Researcher: The target is ribonuclease VapC, and the site is a mostly helical surface with adjoining loops.

Its sequence is: MILVDTSIWIDHLRRGDRQLATLLEAGEVVCHPFVIGELACGRLARRRVILELLHALPRTGQAEHDEILMFIEERRLDGGGIGLIDAHILWAAVTQSHELWTRDARLRRIASRLGVAFGKG

The starting nanobody is: QVQLQESGGGLVQPGGSLRLSCAASGFTLSSYSMSWVRQAPGEGREWVSTILRRRGYTYYADSVKGRFTIARDNVKNTLYLLMDSLKSDDTAVYYCARLDMLYFEFDYWGQGTQVTVSS

A model of the two together, with the target as the first chain:
Amino acid sequence: MILVDTSIWIDHLRRGDRQLATLLEAGEVVCHPFVIGELACGRLARRRVILELLHALPRTGQAEHDEILMFIEERRLDGGGIGLIDAHILWAAVTQSHELWTRDARLRRIASRLGVAFGKG
Amino acid sequence: QVQLQESGGGLVQPGGSLRLSCAASGFTLSSYSMSWVRQAPGEGREWVSTILRRRGYTYYADSVKGRFTIARDNVKNTLYLLMDSLKSDDTAVYYCARLDMLYFEFDYWGQGTQVTVSS
Repeated sequence: MILVDTSIWIDHLRRGDRQLATLLEAGEVVCHPFVIGELACGRLARRRVILELLHALPRTGQAEHDEILMFIEERRLDGGGIGLIDAHILWAAVTQSHELWTRDARLRRIASRLGVAFGKG
Repeated sequence: QVQLQESGGGLVQPGGSLRLSCAASGFTLSSYSMSWVRQAPGEGREWVSTILRRRGYTYYADSVKGRFTIARDNVKNTLYLLMDSLKSDDTAVYYCARLDMLYFEFDYWGQGTQVTVSS
């Protein structure tokens, strides 16, 4: 499935994204709980309805803290300019066989290195 | 030109069942994702259920999961909400709405139909 990160969701909620709309209509989108959390920290029009729809989408699993620390070390994610939430998203994409869609160039570069980048190699 | 008209609401006792209908005109129902949204007295709107235009996947709010079923009839161009095991908390005006996935918003709404669950 396609794991969509916060940057893509923000653009979609603000101005629409035809590719995301197509994937949503096909039931091919999965959400990470922390992406929903980041969106909840933002300003959302029709907040209650949007958050309920996001929670109804298929959800990824979530790593335990020690799992993420091991994943960061094993996959050499340190020093790549990504944060802890990005590592969680990468963990879900790698371990649960999802393709990660992001506009963040640093996260996309790491996703490509790990073989999980959506839309290209 | 797009119109949505709900019907089938009424007074029902707890544990009872109702079927809501939403007749669509001015567009083909199966070409769009469609939702039911409800509003209880003194509260904001609460999303209830969605059926996707492609593949017909259905999603439900936790509060109604297992009790409500969304369905569509492409011949009659009509959306349904089958409500079983109704509770007093289900009392609300129920709206059908067309979901625009491009903007993740509801672009057309019906007038609503009242559902009242009381002993």

Modeller: Numbering runs sequentially along each chain. All structures and effects here are computed predictions, plausible but unconfirmed by measurement.

Researcher: Is there any binding benefit from F104M/E105T in the binder's CDR3?

Modeller: Yes, a predicted benefit, and this becomes the parent sequence. At 104, methionine keeps target L13, L53 and a backbone hydrogen bond to R46, trading W9, L24 and I50 for H12. T105 gives up a salt bridge to target R46. These contacts don't explain the gain.

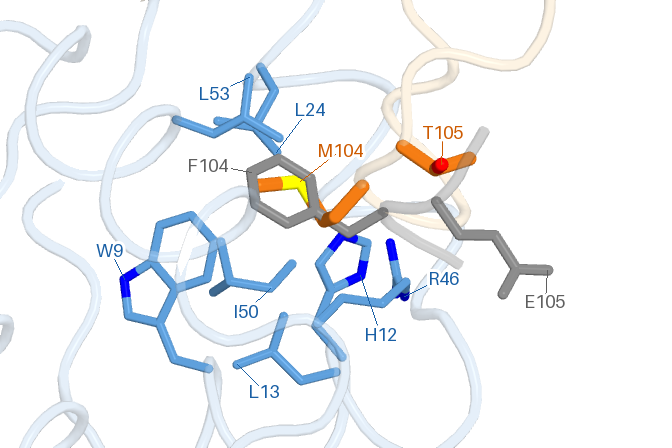
F104M/E105T near target W9, H12, L13, R46 and L53, with old side chains gray, new ones orange and target residues blue. Here and below, any dashes link polar atoms that lie close in one sampled model; the text follows the consensus of the predictions, so the two can differ.

Researcher: How does L52N/M104F/T105E change binding?

Modeller: It sharply erodes predicted binding, leaving no reliable placement. This is the starting sequence plus L52N, which implicates asparagine, although the binder's leucine only grazes target L24 through G27.

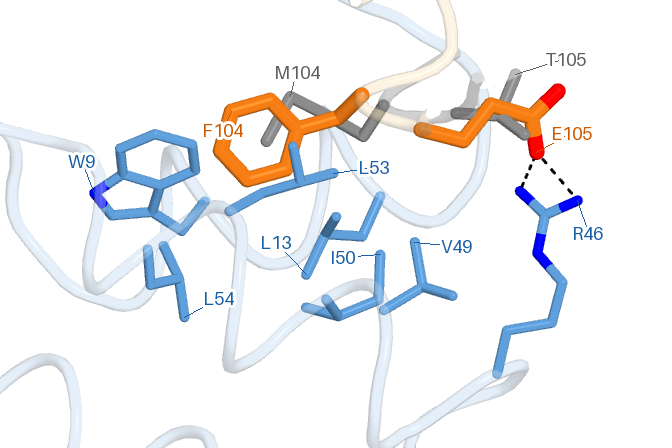
M104F/T105E near target W9, L13, R46 and L53.

Researcher: Would the binder hold on more firmly with M101Y?

Modeller: Yes, far more firmly in the model, so it is kept. Both residues make a backbone hydrogen bond to target H12 and touch A21, L24 and E25. The rigid ring may cover this helical patch better than flexible methionine.

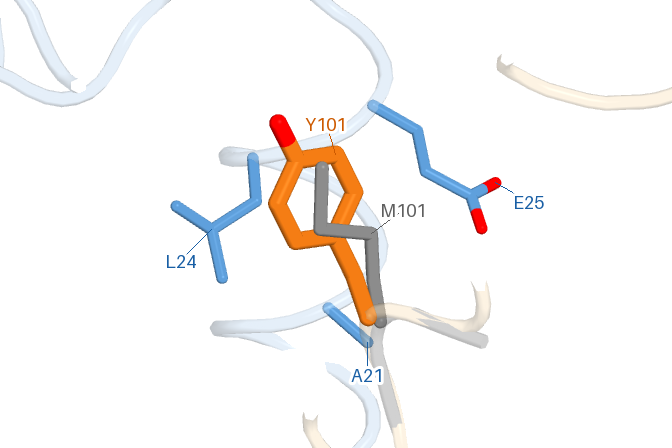
M101Y beside target A21, L24 and E25.

Researcher: Is the R53K/L99W variant worse at binding than the parent sequence?

Modeller: Yes, it is predicted to be far worse, with no dependable pose. In the parent, binder R53 forms a salt bridge with target E25, and binder L99 touches target L53. Lysine's shorter reach or tryptophan's bulk could be responsible.

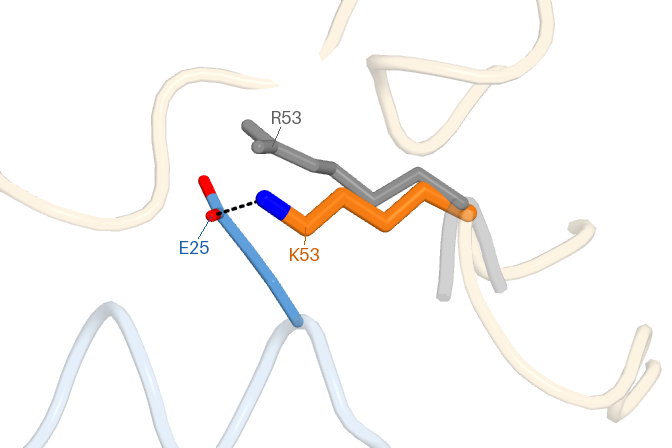
R53K beside target E25.

Researcher: Does L52M, in CDR2, bring any benefit?

Modeller: None, it's a large predicted liability. Methionine settles against target G27, but binder W47 loses its packing and backbone hydrogen bond with target E52, and binder Y101 loses target A21. The longer chain may shift how the nanobody sits.

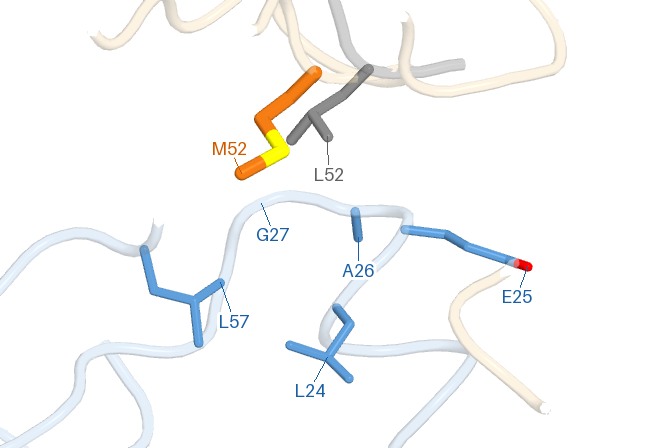
L52M near target L24 through G27.

Researcher: What does Y103R do to binding?

Modeller: It leaves predicted binding about as is, and isn't adopted. Either residue bonds to target R46 through the backbone, so the side chain probably matters little.

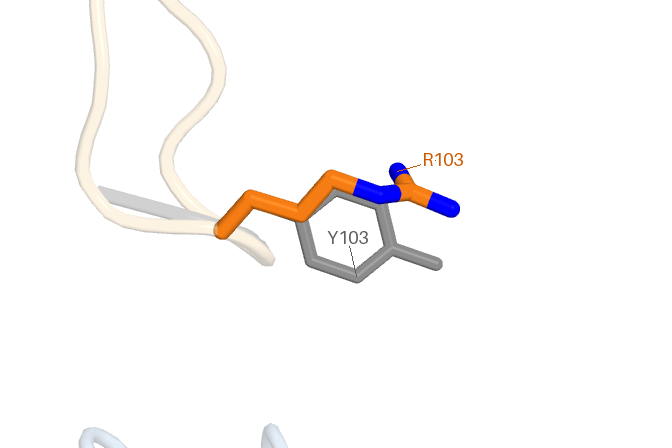
Y103R, with no target residue close enough to draw.

Researcher: Would R54V/Y57T give a firmer hold?

Modeller: Yes, a firmer hold is predicted, and both mutations carry forward. Valine touches target E25 and A26 as arginine does, while threonine gives up tyrosine's contact with target G27. Smaller side chains may suit this stretch of CDR2, but neither earns the credit alone.

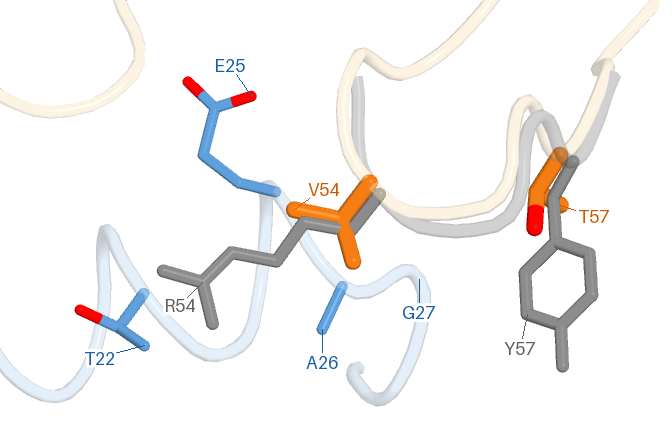
R54V/Y57T near target E25, A26 and G27.

Researcher: Does T57Y/Y101W bind worse than the parent sequence?

Modeller: Yes, it is worse in the prediction. Binder Y57 regains target G27 and binder W101 adds target A21 and L57, but binder R53 stops packing against target E25. The larger rings may displace their neighbours.

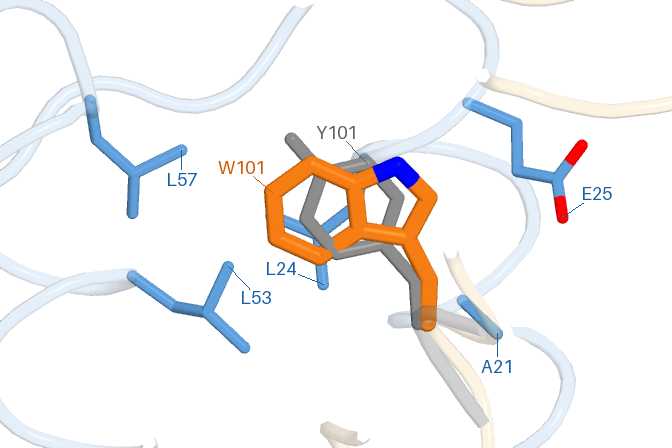
Y101W beside target A21, L24, E25 and L57.

Researcher: Is anything gained from V54W/R55I/F106Y?

Modeller: No predicted benefit and no harm, so the parent stays. Position 54 loses target E25 and A26, isoleucine picks up A26, and either ring at 106 rests on target L53. Loss and gain may cancel.

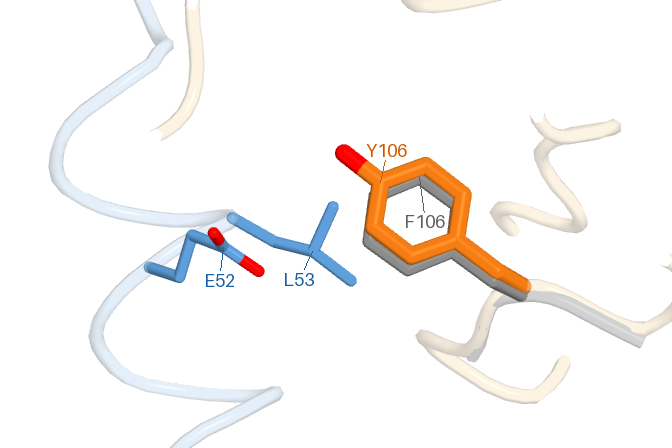
F106Y beside target E52 and L53.

Researcher: How does R55N/M104F affect binding?

Modeller: Modelled binding stays about level, and neither is kept. Asparagine bonds to the backbone of target A26, which arginine only skims. Phenylalanine trades target H12 for L24, I50 and L54, so wider hydrophobic contact brings no evident advantage in this pairing.

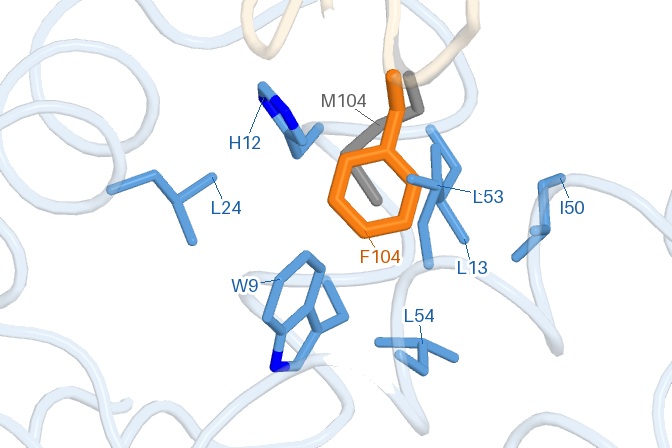
M104F among target W9, H12, L13, L24, I50, L53 and L54.

Researcher: Would the binder grip more firmly with S33Y/T105Y?

Modeller: No, far less firmly by prediction, and its position becomes uncertain. Binder S33, in CDR1, only brushes target E25, as binder T105 does target R46, V49 and L53. One or both spots may lack room for a ring.

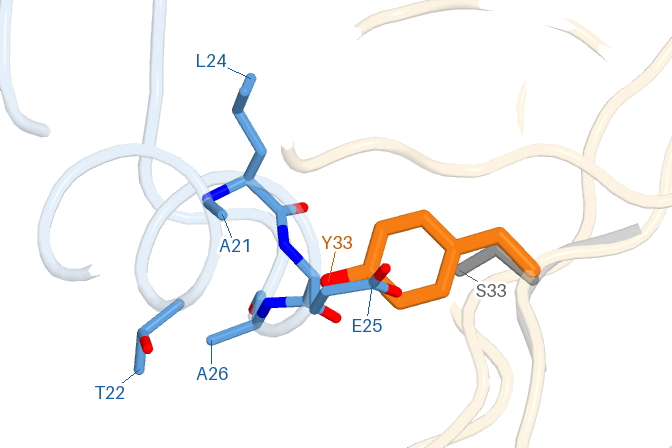
S33Y, laid onto the parent's pose, near target A21, E25 and A26.

Researcher: Is Y101L worse than the parent sequence?

Modeller: Yes, predicted binding is worse. Leucine keeps tyrosine's contacts with target H12, L24 and E25, but binder M104 loses target W9 and binder F106 loses target L53. Tyrosine may help position the rest of CDR3.

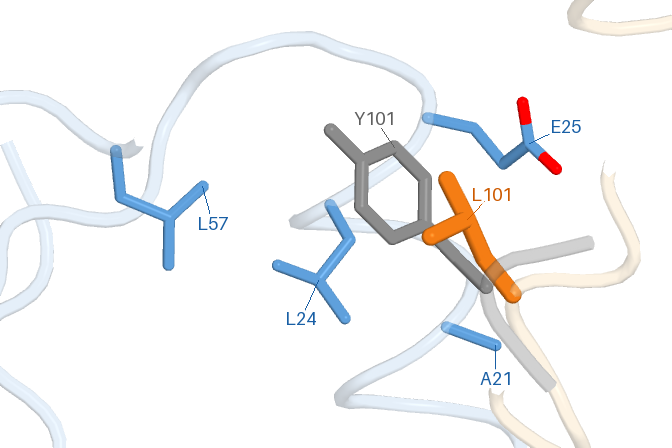
Y101L beside target L24 and E25.

Researcher: Is there any benefit from L52S/R53E/Y59F?

Modeller: None, it's a large liability in the model. Serine, like leucine, makes only glancing contact, and binder F59 adds target M1 and G27 to P58. Glutamate replaces the salt bridge to target E25 with a like charge. Repulsion is a plausible cause, though not isolated.

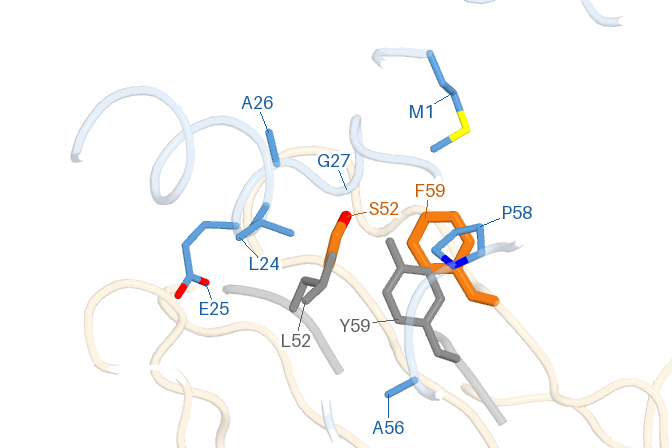
L52S/Y59F near target M1, E25, G27 and P58.

Researcher: How does R53V/R55L/M104Y change binding?

Modeller: It erodes predicted binding. Tyrosine adds hydrogen bonds to the backbone of target L53 and L54, but valine cannot form the salt bridge to target E25, and leucine finds no lasting contact. The lost positive charges may outweigh the new bonds.

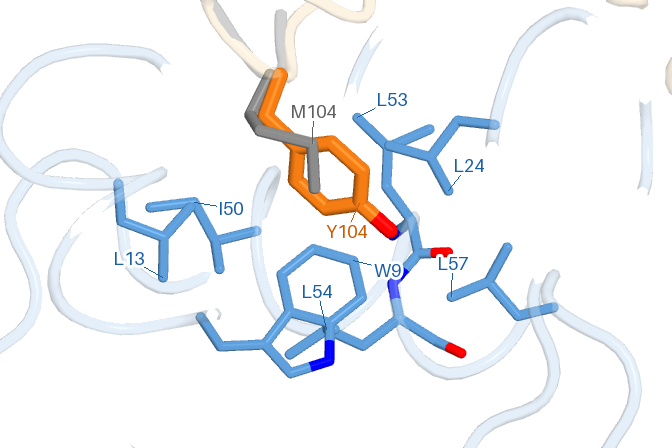
M104Y among target W9, L13, L53 and L54.

Researcher: Would L52D/R53N/F106M hold the target more firmly?

Modeller: No, a far weaker hold is expected. Methionine keeps the contact with target L53, but asparagine loses the salt bridge to target E25, and aspartate lies against target G27. A more negative CDR2 probably suits this acidic stretch poorly.

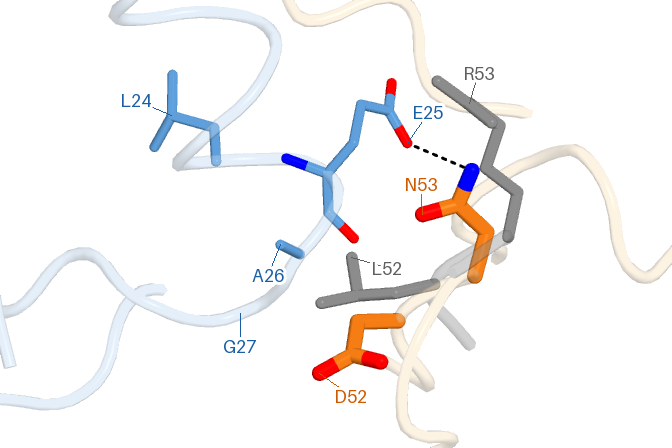
L52D/R53N near target L24 through G27.

Researcher: Is L52Y/Y103Q/F106Y worse at binding than the parent sequence?

Modeller: No, it is predicted to be better, and all three are kept. Binder Y52 lies against target E25, A26 and G27, where leucine hardly reaches, and binder R53 and V54 gain backbone-to-backbone hydrogen bonds with target E25. Positions 103 and 106 keep their contacts. Closer seating of CDR2 may explain the gain, though no mutation is isolated.

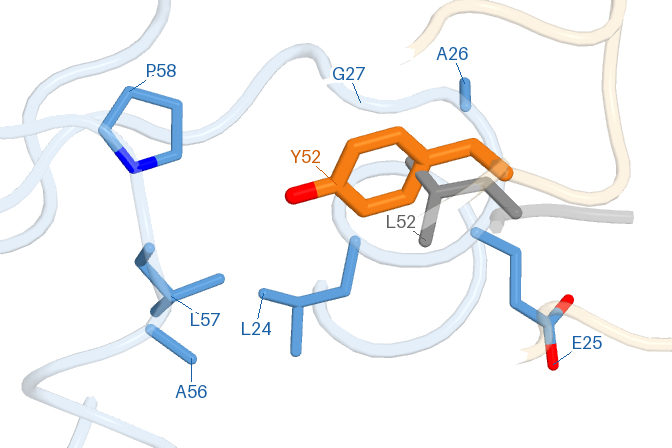
L52Y beside target E25, A26 and G27.

Researcher: Does Y52R/Y101F offer any benefit?

Modeller: None, it's a large predicted liability. Arginine bonds to the backbone of target L24 but stops packing against E25 and A26, and binder R53 loses its backbone bond and packing with target E25. Phenylalanine keeps tyrosine's contacts without its hydroxyl. Either mutation could contribute.

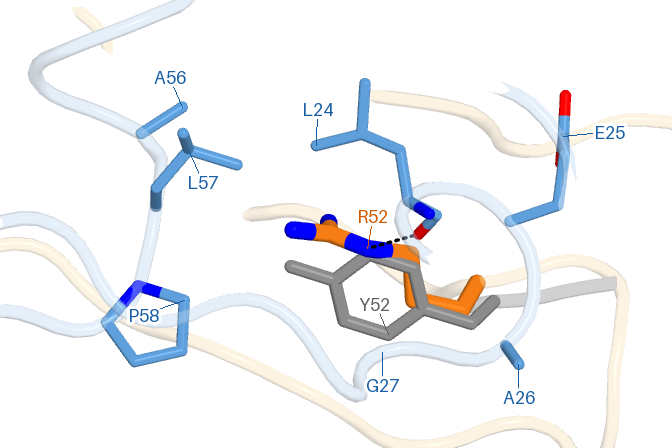
Y52R near target L24 through G27.

Researcher: What does Y106N do to binding?

Modeller: It leaves computed binding much as it is, and tyrosine stays. Asparagine only grazes target L53, where the ring rests, suggesting that this contact is dispensable.

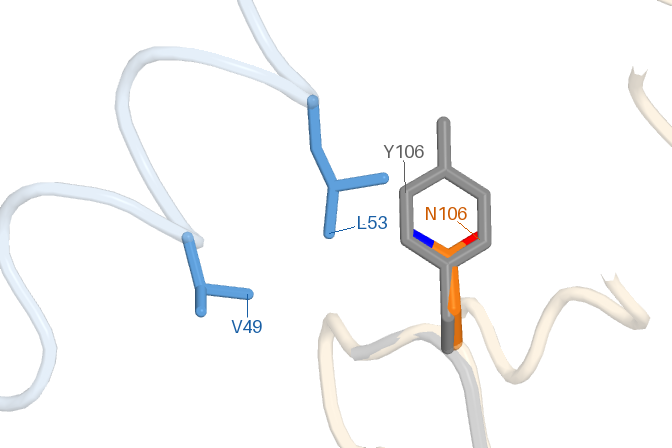
Y106N near target V49 and L53.

Researcher: Would the hold be firmer with V54M/Y101H?

Modeller: No, it is predicted to be far weaker. Methionine preserves valine's contacts with target E25 and A26, while histidine keeps tyrosine's and adds target A21 and a hydrogen bond to E25. The contacts don't account for the drop.

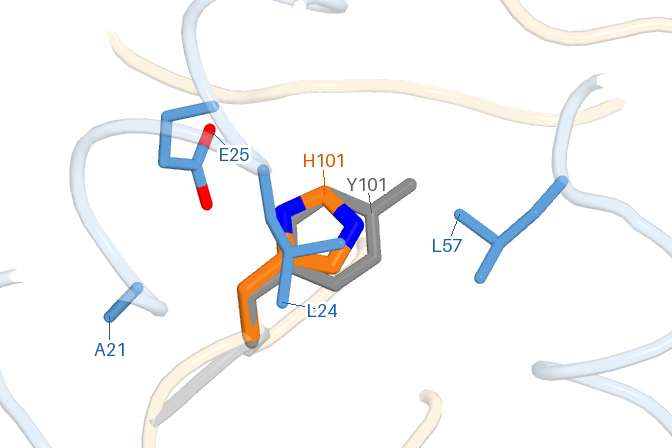
Y101H beside target A21, L24 and E25.

Researcher: Which design is best overall?

Modeller: The one carrying L52Y/R54V/Y57T/M101Y/Y103Q/F104M/E105T/F106Y, predicted to bind far better than the start.

Its sequence is: QVQLQESGGGLVQPGGSLRLSCAASGFTLSSYSMSWVRQAPGEGREWVSTIYRVRGTTYYADSVKGRFTIARDNVKNTLYLLMDSLKSDDTAVYYCARLDYLQMTYDYWGQGTQVTVSS

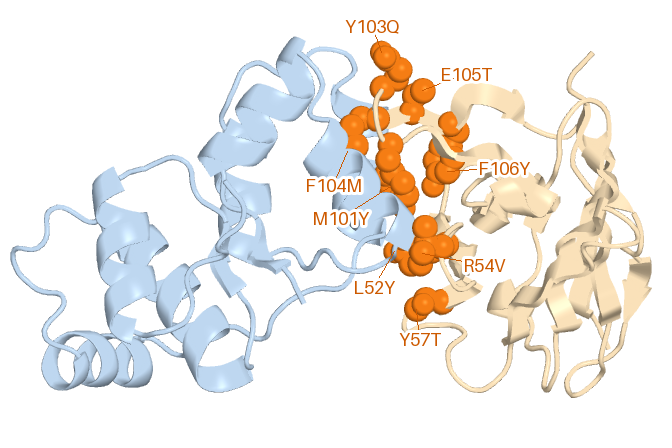
The whole final complex, with the target pale blue, the binder pale orange and side chains that differ from the start as orange spheres.

Researcher: What does this target want from a binder?

Modeller: The predictions favor a CDR2 seated against target E25 through G27, with tyrosine at 52, arginine at 53 for the salt bridge, and compact valine at 54. In CDR3 they favor tyrosine at 101, over target L24 and E25, and a hydrophobic residue such as methionine at 104, among target W9, L13 and L53. Backbone hydrogen bonds to target H12 and R46 anchor that loop, while binder positions 103 and 106 tolerate change.

They argue against replacing binder Y101 and against methionine or asparagine at 52. Combined mutations also suggest avoiding the loss of binder R53, acidic residues at 52 or 53, and bulky rings at 33 and 105 together.